User: Which surface of uroporphyrin-III methyltransferase does this nanobody cover?

Target: MIIHCKRAYEAASAGDGQRFLVDRLWPRGVSREQLQAQWLKDVAPSTELRQWFDHRAERWDAFRQRYQQELAAHPQLLAPLRDALDAGPVTLVYGARDTEHNQAVALREYLLSHPRRTP

Starting nanobody: QWQLVESGGGLVQAGGSLRLSCTASGFTVSDHGFGWYRQTAGNEREWVAFINKSGRTSYADSVKGRFTISRDNAKNTVYLQMNSLKPEDTAVYYCATNVLTGEDTYTGKVYWGQGTPVTVSS

Computed backbone of the complex, before any changes:
């Protein structure tokens, strides 16, 4: 699978493949036409986890573990992403300013370490 | 060390054909999905072709019917067969995959080869 991460404020490009917004809140100042992404609101971290993390880099390792537990508890929510990843590259779109410590990076890591198994 | 090495680029006349190769070392191509991308000066890389772990393929609309991605597990190599080439296919071609290993374990960043230039003259 090929998974990119890209800020919502960067322009969509032909290299993005299928685009998915993985934020619980819609990015400020970005129209649906500009974003060109399917909104997967329920895949984003819970409100409680997002507020606890509060973009604090020292909490990154704990955030990753807690978010991955949330993802593991609701595996059916990942079906659109897993279907898209079988068909081509995917871009996880996010609003955060920190390009290294955000939920899109943690989601990519989870998907790569927990691939869909073929019978 | 993990590496991707593209080869097979060059100069070709419009209507011609080229076969690009992407050879992996340090990991097995059958365990990964692979993409071919291309980049022209001043632009972002654009996706061209994809092959998943099970062998399912997909293509950008601009190349459908002309380009074929394939995999040879015995040679640990991914190919891009490019037929009916057009001047607009002129670009540097890259192969890419995600690998959750080594220094990139936390981020799972896309690994790129060095690129192989293709020029299609009219």
């Amino acid at each position: 699978m090929i998974i990119h991460c890209k800020r919502a404020y960067e322009a969509a490009s032909a290299g993005d493949g299928q685009r998915f917004l993985v934020d619980r809140l819609w990015p400020r100042g970005v129209s649906r036409e500009q974003l060109q992404a399917q909104w997967l609101k329920d895949v984003a971290p819970s409100t409680e986890l997002r507020q606890w993390f509060d973009h604090r880099a020292e909490r990154w390792d704990a955030f990753r573990q807690r978010y991955q537990q949330e993802l593991a508890a609701h595996p059916q929510l990942l079906a659109p992403l897993r279907d898209a990843l079988d068909a081509g590259p995917v871009t996880l779109v996010y609003g955060a300013r920190d390009t290294e410590h955000n939920q899109a990076v943690a989601l990519r890591e989870y998907l790569l370490s927990h691939p869909r198994r073929t019978p | 060390q993990w590496q991707l090495v593209e080869s097979g680029g060059g100069l070709v006349q419009a209507g011609g054909s080229l076969r690009l190769s992407c050879t992996a070392s340090g990991f097995t191509v059958s365990d990964h999905g692979f993409g071919w991308y291309r980049q022209t000066a001043g632009n972002e890389r654009e996706w061209v072709a994809f092959i998943n772990k099970s062998g399912r393929t997909s293509y950008a609309d601009s190349v459908k019917g002309r380009f074929t991605i394939s995999r040879d597990n015995a040679k640990n190599t991914v190919y891009l067969q490019m037929n009916s080439l057009k001047p607009e296919d002129t670009a540097v071609y890259y192969c890419a995959t995600n690998v959750l290993t080594g220094e990139d374990t936390y981020t799972g960043k896309v690994y790129w080869g060095q690129g192989t230039p293709v020029t299609v003259s009219s």

Reply: It covers the target's first strand around Ile2 and His4, the Ser13 to Gly15 loop, the Asp86 to Pro89 stretch and the helix bearing Arg108 and Leu112. Numbering is sequential along each chain, not by an antibody scheme, and all mutations are in the binder. Every structure and outcome here is computed, not measured.

User: Does Arg56Asn/Gly108Asp retain, exceed or fall short of the starting design's binding?

Reply: It is predicted to fall far short. Originally, Arg56 in CDR2 rests on target Ala87, and Gly108 in CDR3 grazes target Arg108 and Leu112. The mutant cannot be placed reliably, so the cause is unclear.

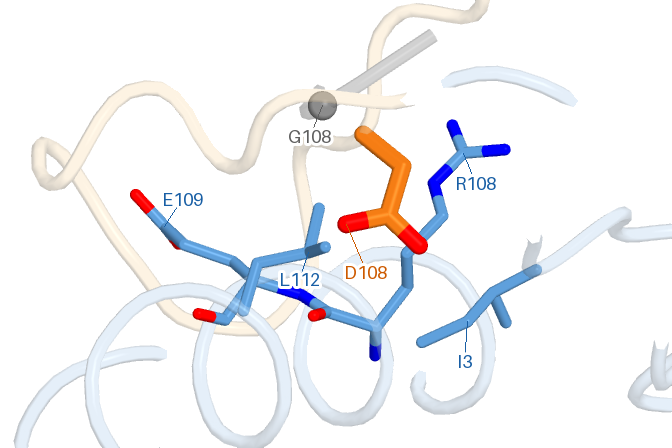
Gly108Asp laid onto the earlier pose, with the old residue gray, the new one orange and target Ile3, Arg108, Glu109 and Leu112 blue. Only one of the repeated predictions is pictured each time, with dashes for its possible hydrogen bonds; some don't hold up in repeat predictions, and the text doesn't count them.

User: By your best estimate, does Gly33Pro/Asn98Asp strengthen, weaken or preserve binding?

Reply: Weakens it, by this prediction. Pro33 in CDR1 turns a faint contact with target Met1 into packing. In CDR3, Asp98 keeps asparagine's hydrogen bond to the target's Ile3 backbone and adds a salt bridge to target Arg108. Binder Thr107 loses its backbone hydrogen bond to that arginine, which may offset the gains.

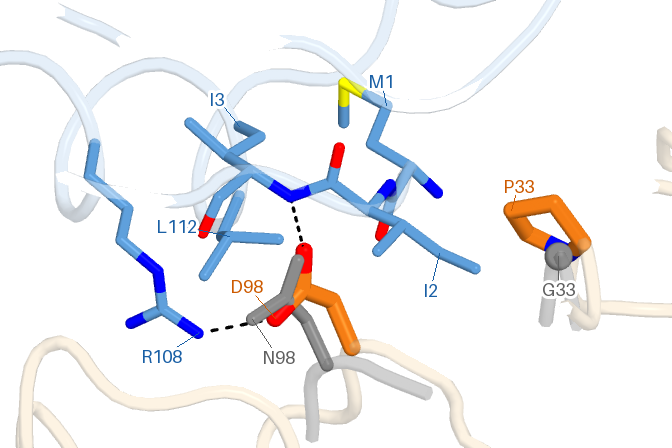
Gly33Pro/Asn98Asp with target Met1, Ile2, Ile3 and Arg108.

User: Would Asn98Asp/Thr107Tyr help or hurt?

Reply: Hurt, as modelled. Asp98 again pairs with target Arg108, while Tyr107 lies against target Glu100 and gives up threonine's backbone bond to the arginine. That lost bond is again a possible cost.

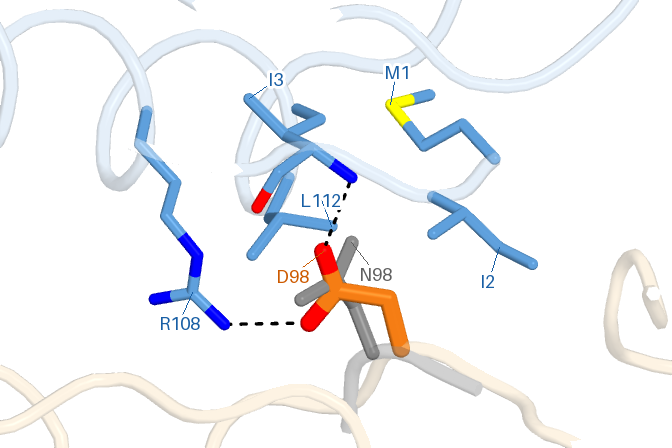
Asn98Asp with target Ile2, Ile3, Arg108 and Leu112.

User: Should I expect Asn98Gln/Thr105Tyr to leave binding intact, or change it?

Reply: Expect a large change for the worse. Asn98 sits against target Ile2 and Leu112, while Thr105 in CDR3 only brushes target Glu109. No dependable pose emerges; the longer glutamine may fit poorly beside the target strand.

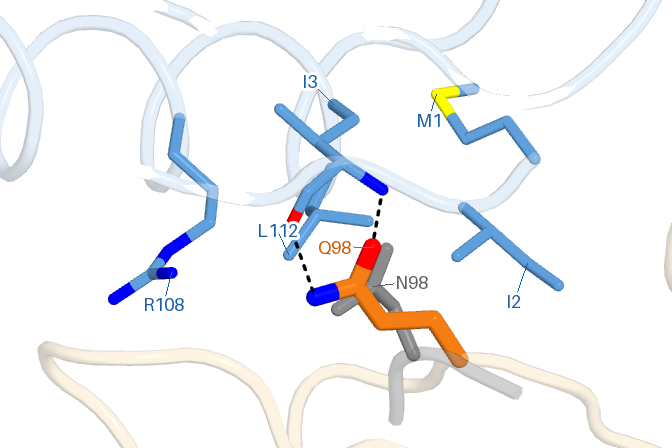
Asn98Gln with target Ile2, Ile3 and Leu112.

User: Following Ala96Asn/Thr107Gln, how does the binder compare with the current lead?

Reply: It is predicted to bind much worse than the lead, still the starting design. Ala96 in CDR3 just reaches target Ile2, and Thr107 bonds to target Arg108. The mutant's placement is uncertain, but a polar amide may suit that hydrophobic isoleucine badly.

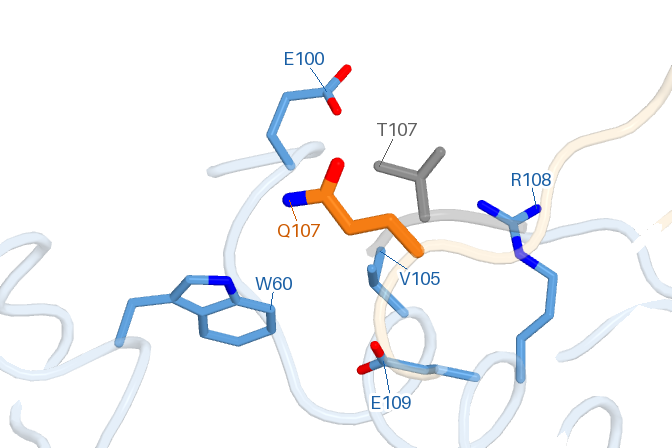
Thr107Gln laid onto the earlier pose, with target Val105, Arg108 and Glu109.

User: Does Phe50Val/Thr107Tyr match, beat or trail the current lead?

Reply: It trails far behind in the prediction, with no trustworthy pose. Phe50 in CDR2 spans target Ile2, Ala87, Gly88 and Pro89. Valine is probably too small for this nonpolar patch, though Thr107 is replaced too.

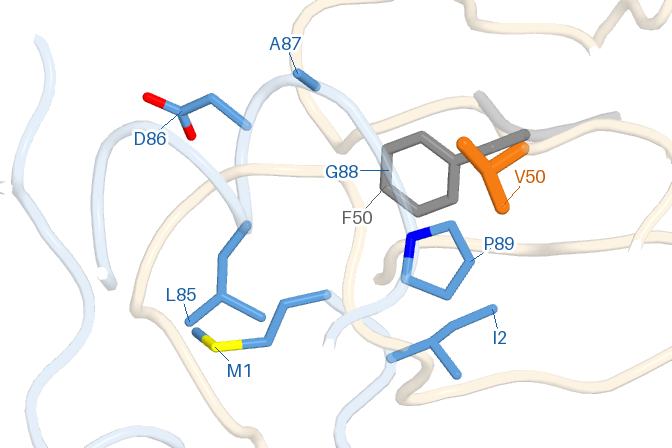
Phe50Val laid onto the earlier pose, with target Ile2, Ala87, Gly88 and Pro89.

User: What is your estimate for Tyr106Arg/Val110Ile?

Reply: It strengthens predicted binding and becomes the current lead. In CDR3, Tyr106 leans on target Arg64. Arg106 keeps that contact, reaches target Glu109 and forms a salt bridge with target Asp61, so the acids plausibly outweigh the nearby like charge. Ile110 meets target His4 as valine does. Neither mutation is tested alone.

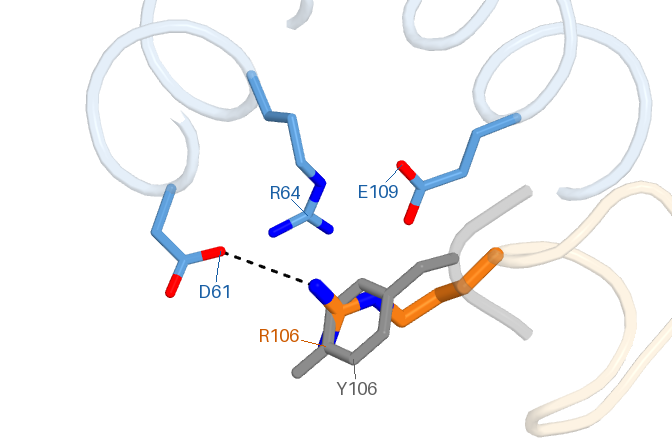
Tyr106Arg with target Asp61, Arg64 and Glu109.

User: Would Ser54Arg/Ser58Asn help or hurt the interaction?

Reply: Help, by the prediction, and both CDR2 mutations carry forward. Ser54 has no steady partner, whereas the long, positive Arg54 forms a salt bridge with target Asp86. Asn58 preserves serine's hydrogen bond to the target's Ala87 backbone. The new charge pair may explain the gain, although the mutations come together and binder Arg106 loses contact with target Glu109.

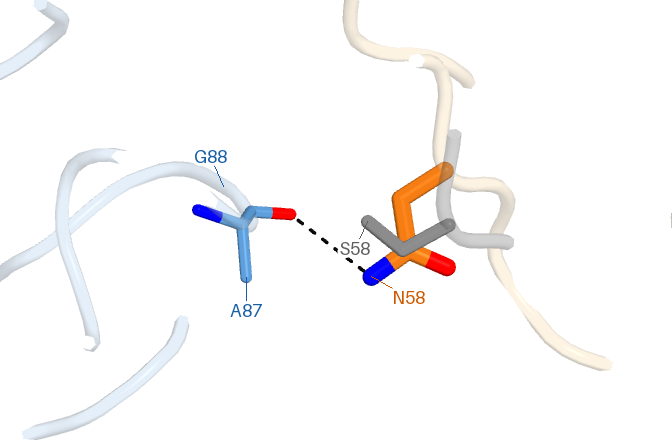
Ser58Asn with target Ala87 and Gly88.

User: Should Thr107Tyr/Ile110His leave binding intact?

Reply: No, it is expected to worsen greatly. In the lead, Thr107 contacts target Val105 and Arg108, and Ile110 rests on target His4. Two new rings might crowd this area, but there is no reliable pose to check.

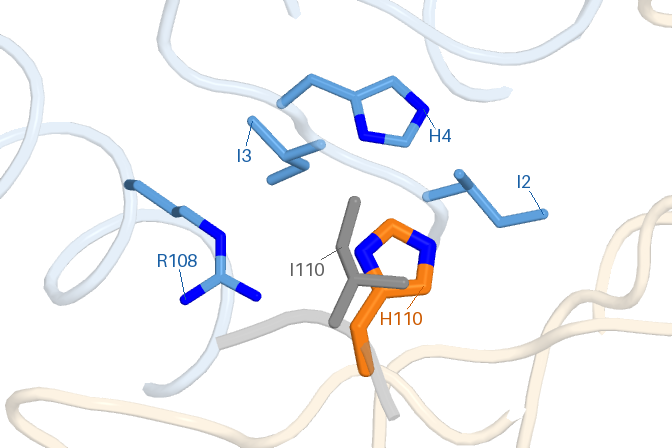
Ile110His with target Ile2, His4 and Arg108.

User: How does His32Tyr/Asn98Asp compare with the current lead?

Reply: It is predicted to bind comparably, so the lead stays. Neither residue at CDR1 position 32 steadily contacts the target. Asp98 adds its salt bridge to target Arg108, while framework Tyr37 slips off target Ile2.

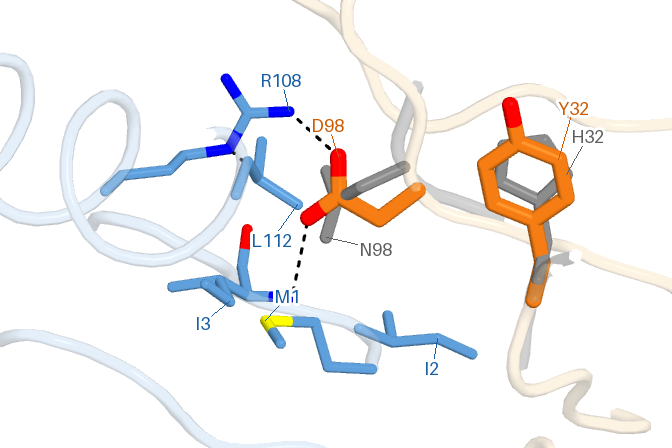
His32Tyr/Asn98Asp with target Ile2, Ile3 and Arg108.

User: Does Val99Gly/Thr107Tyr retain, exceed or fall short of the lead's binding?

Reply: It exceeds it, as computed, and becomes the current lead. Val99 in CDR3 has no steady contact, and Gly99 only skims target Leu112. Tyr107 keeps the backbone bond to target Arg108 but leaves target Val105. Binder Thr105 now lies on target Leu112 and hydrogen-bonds to target Ser113, and binder Asn98 shifts its packing from target Ile2 to Met1. Binder Tyr37 and Leu100 lose packing against target His4 and Leu112, respectively. Glycine's flexibility may let the loop resettle, which could be why the tyrosine fares better in this pairing.

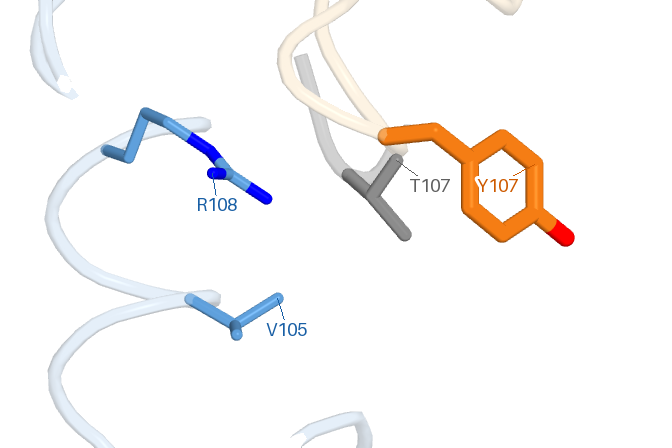
Thr107Tyr with target Val105 and Arg108.

User: Would you estimate that Phe50Met/Arg56Lys strengthens, weakens or preserves binding?

Reply: Weakens it sharply, by this prediction, leaving no credible pose. Both original residues touch target Ala87. Flexible methionine may be a poor substitute for a flat ring, though the lysine could also contribute.

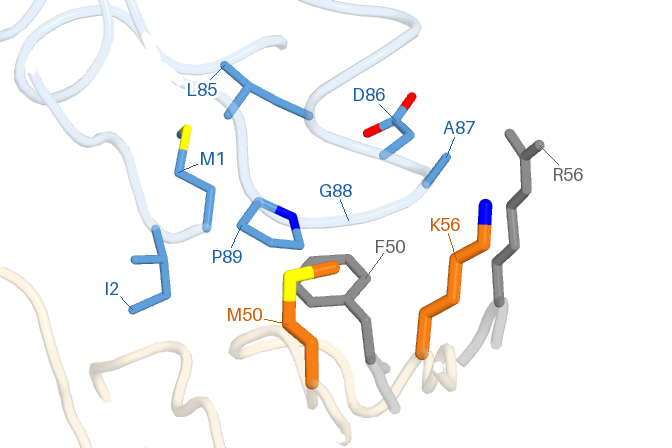
Phe50Met/Arg56Lys with target Ile2, Ala87 and Pro89.

User: Would Ala96Ile/Tyr107Met help or hurt?

Reply: Hurt badly, as modelled. Met107 keeps the backbone bond to target Arg108, and Ile96 contacts target Ile2 more fully than alanine. However, binder Tyr37 trades that isoleucine for a bond to the target's Gly15 backbone, and binder Asn98 loses its packing and backbone bond with target Met1. The added bulk may displace these neighbours.

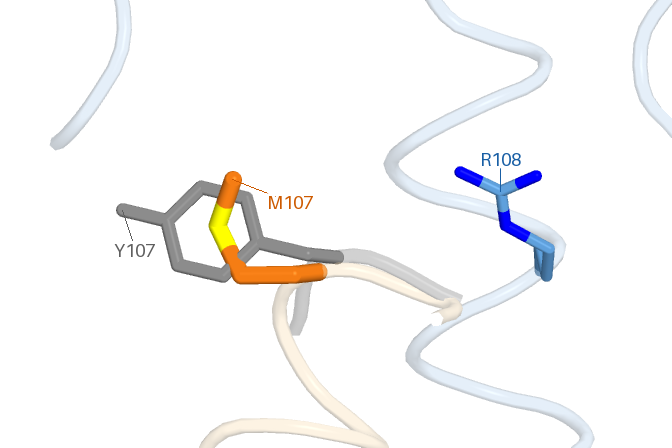
Tyr107Met with target Arg108.

User: Should I expect Ala96Leu/Thr97Phe to change binding?

Reply: Yes, the predicted change is much for the worse. Both small CDR3 residues lightly touch target Ile2, and Thr97 also grazes target Met1. Larger ones may lack room, though the mutant's pose is unresolved.

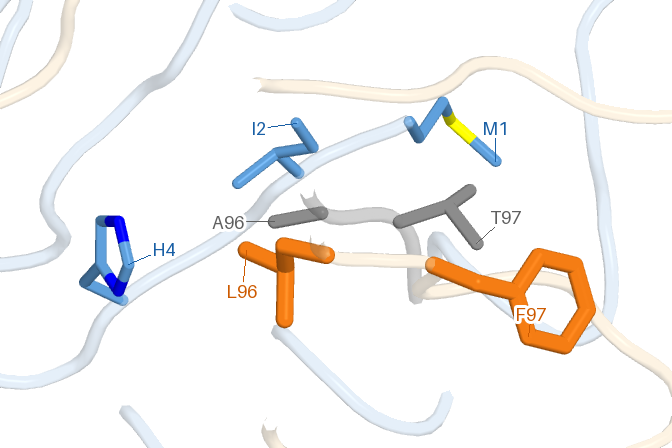
Ala96Leu/Thr97Phe with target Met1, Ile2 and His4.

User: Following Asn98Asp/Gly102Glu, how does the binder compare?

Reply: Predicted binding is about the same, and the lead stands. CDR3 position 102 has no steady contact either way. Asp98 pairs with target Arg108 and swaps target Met1 for Ile2. Binder Leu100 takes over target Leu112 and Ser113 from binder Thr105, and binder Ile110 regains target His4, so the changes seem to cancel.

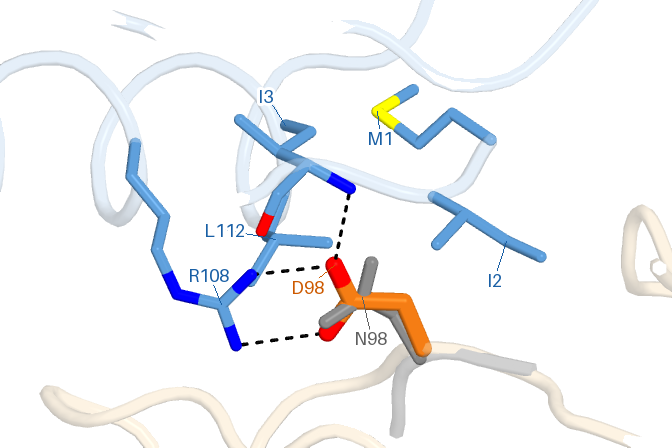
Asn98Asp with target Met1, Ile2, Arg108 and Leu112.

User: Does Asn98Val/Leu100Ile match, beat or trail the current lead?

Reply: It is predicted to trail by a wide margin, without a settled pose. Asn98 bonds to the target backbone at Met1 and Ile3, while Leu100 only brushes target Met1 and Leu112. Valine's side chain cannot hydrogen-bond, which may matter here.

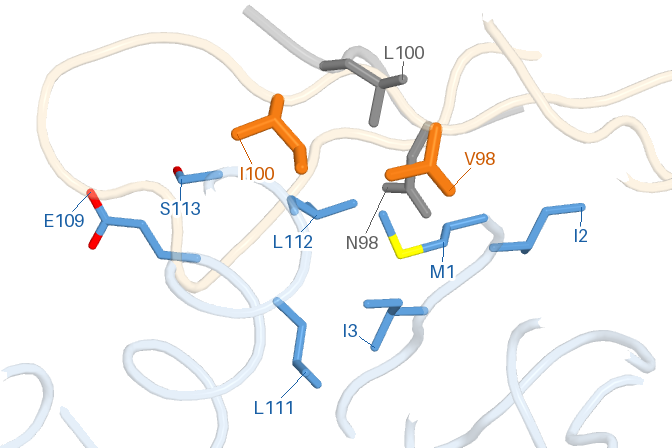
Asn98Val/Leu100Ile laid onto the earlier pose, with target Met1, Ile3 and Leu112.

User: What is your best estimate for Phe50Tyr/Thr97Leu?

Reply: Much weaker predicted binding. A hydroxyl may not suit the nonpolar target patch under Phe50, or Leu97 may crowd target Met1 and Ile2. With no reliable pose, the contacts cannot decide.

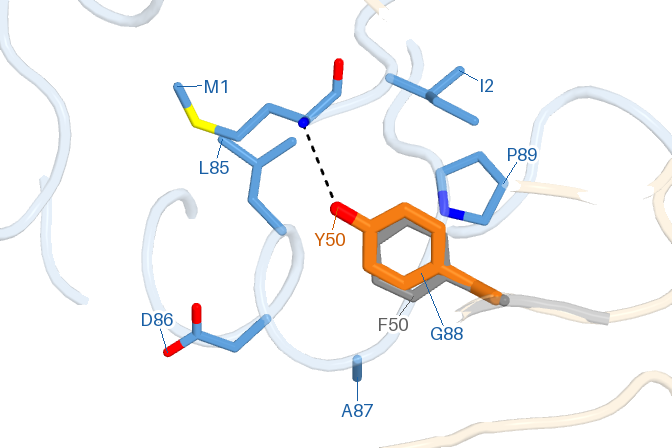
Phe50Tyr with target Ile2, Ala87, Gly88 and Pro89.

User: Which design comes out best?

Reply: The one carrying Ser54Arg/Ser58Asn/Val99Gly/Tyr106Arg/Thr107Tyr/Val110Ile. It has a confidently modelled interface and is predicted to bind far better than the start.

Final nanobody: QWQLVESGGGLVQAGGSLRLSCTASGFTVSDHGFGWYRQTAGNEREWVAFINKRGRTNYADSVKGRFTISRDNAKNTVYLQMNSLKPEDTAVYYCATNGLTGEDTRYGKIYWGQGTPVTVSS

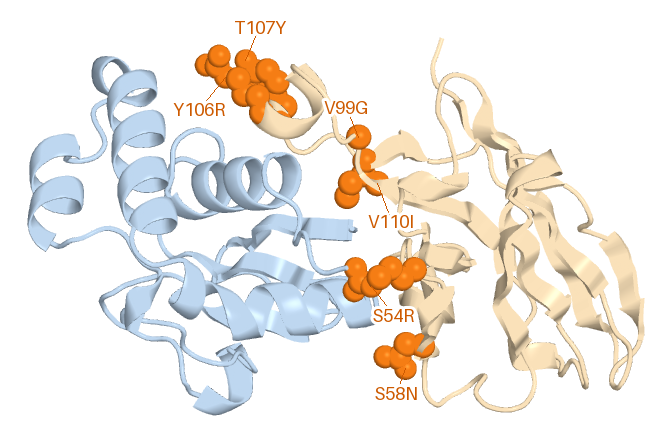
The final complex, with the target pale blue, the binder pale orange and side chains that differ from the start as orange spheres.

User: What does this target want from a binder?

Reply: The predictions favor keeping Phe50 over target Ile2 and Ala87 to Pro89, and a short polar residue at binder position 98 against the first strand, where aspartate shows no advantage over asparagine. In the framework, Tyr37, Glu44 and Trp47 bond to target His4, Lys6 and Ala14, respectively. Around this core, the predictions favor binder arginines at 54 and 106 facing target Asp86 and Asp61, and Gly99 paired with Tyr107, whose backbone holds target Arg108.

They disfavor replacing Phe50, enlarging binder positions 96 or 97, and putting glutamine or valine at 98. Since every mutant carries two mutations, each of these preferences is an inference.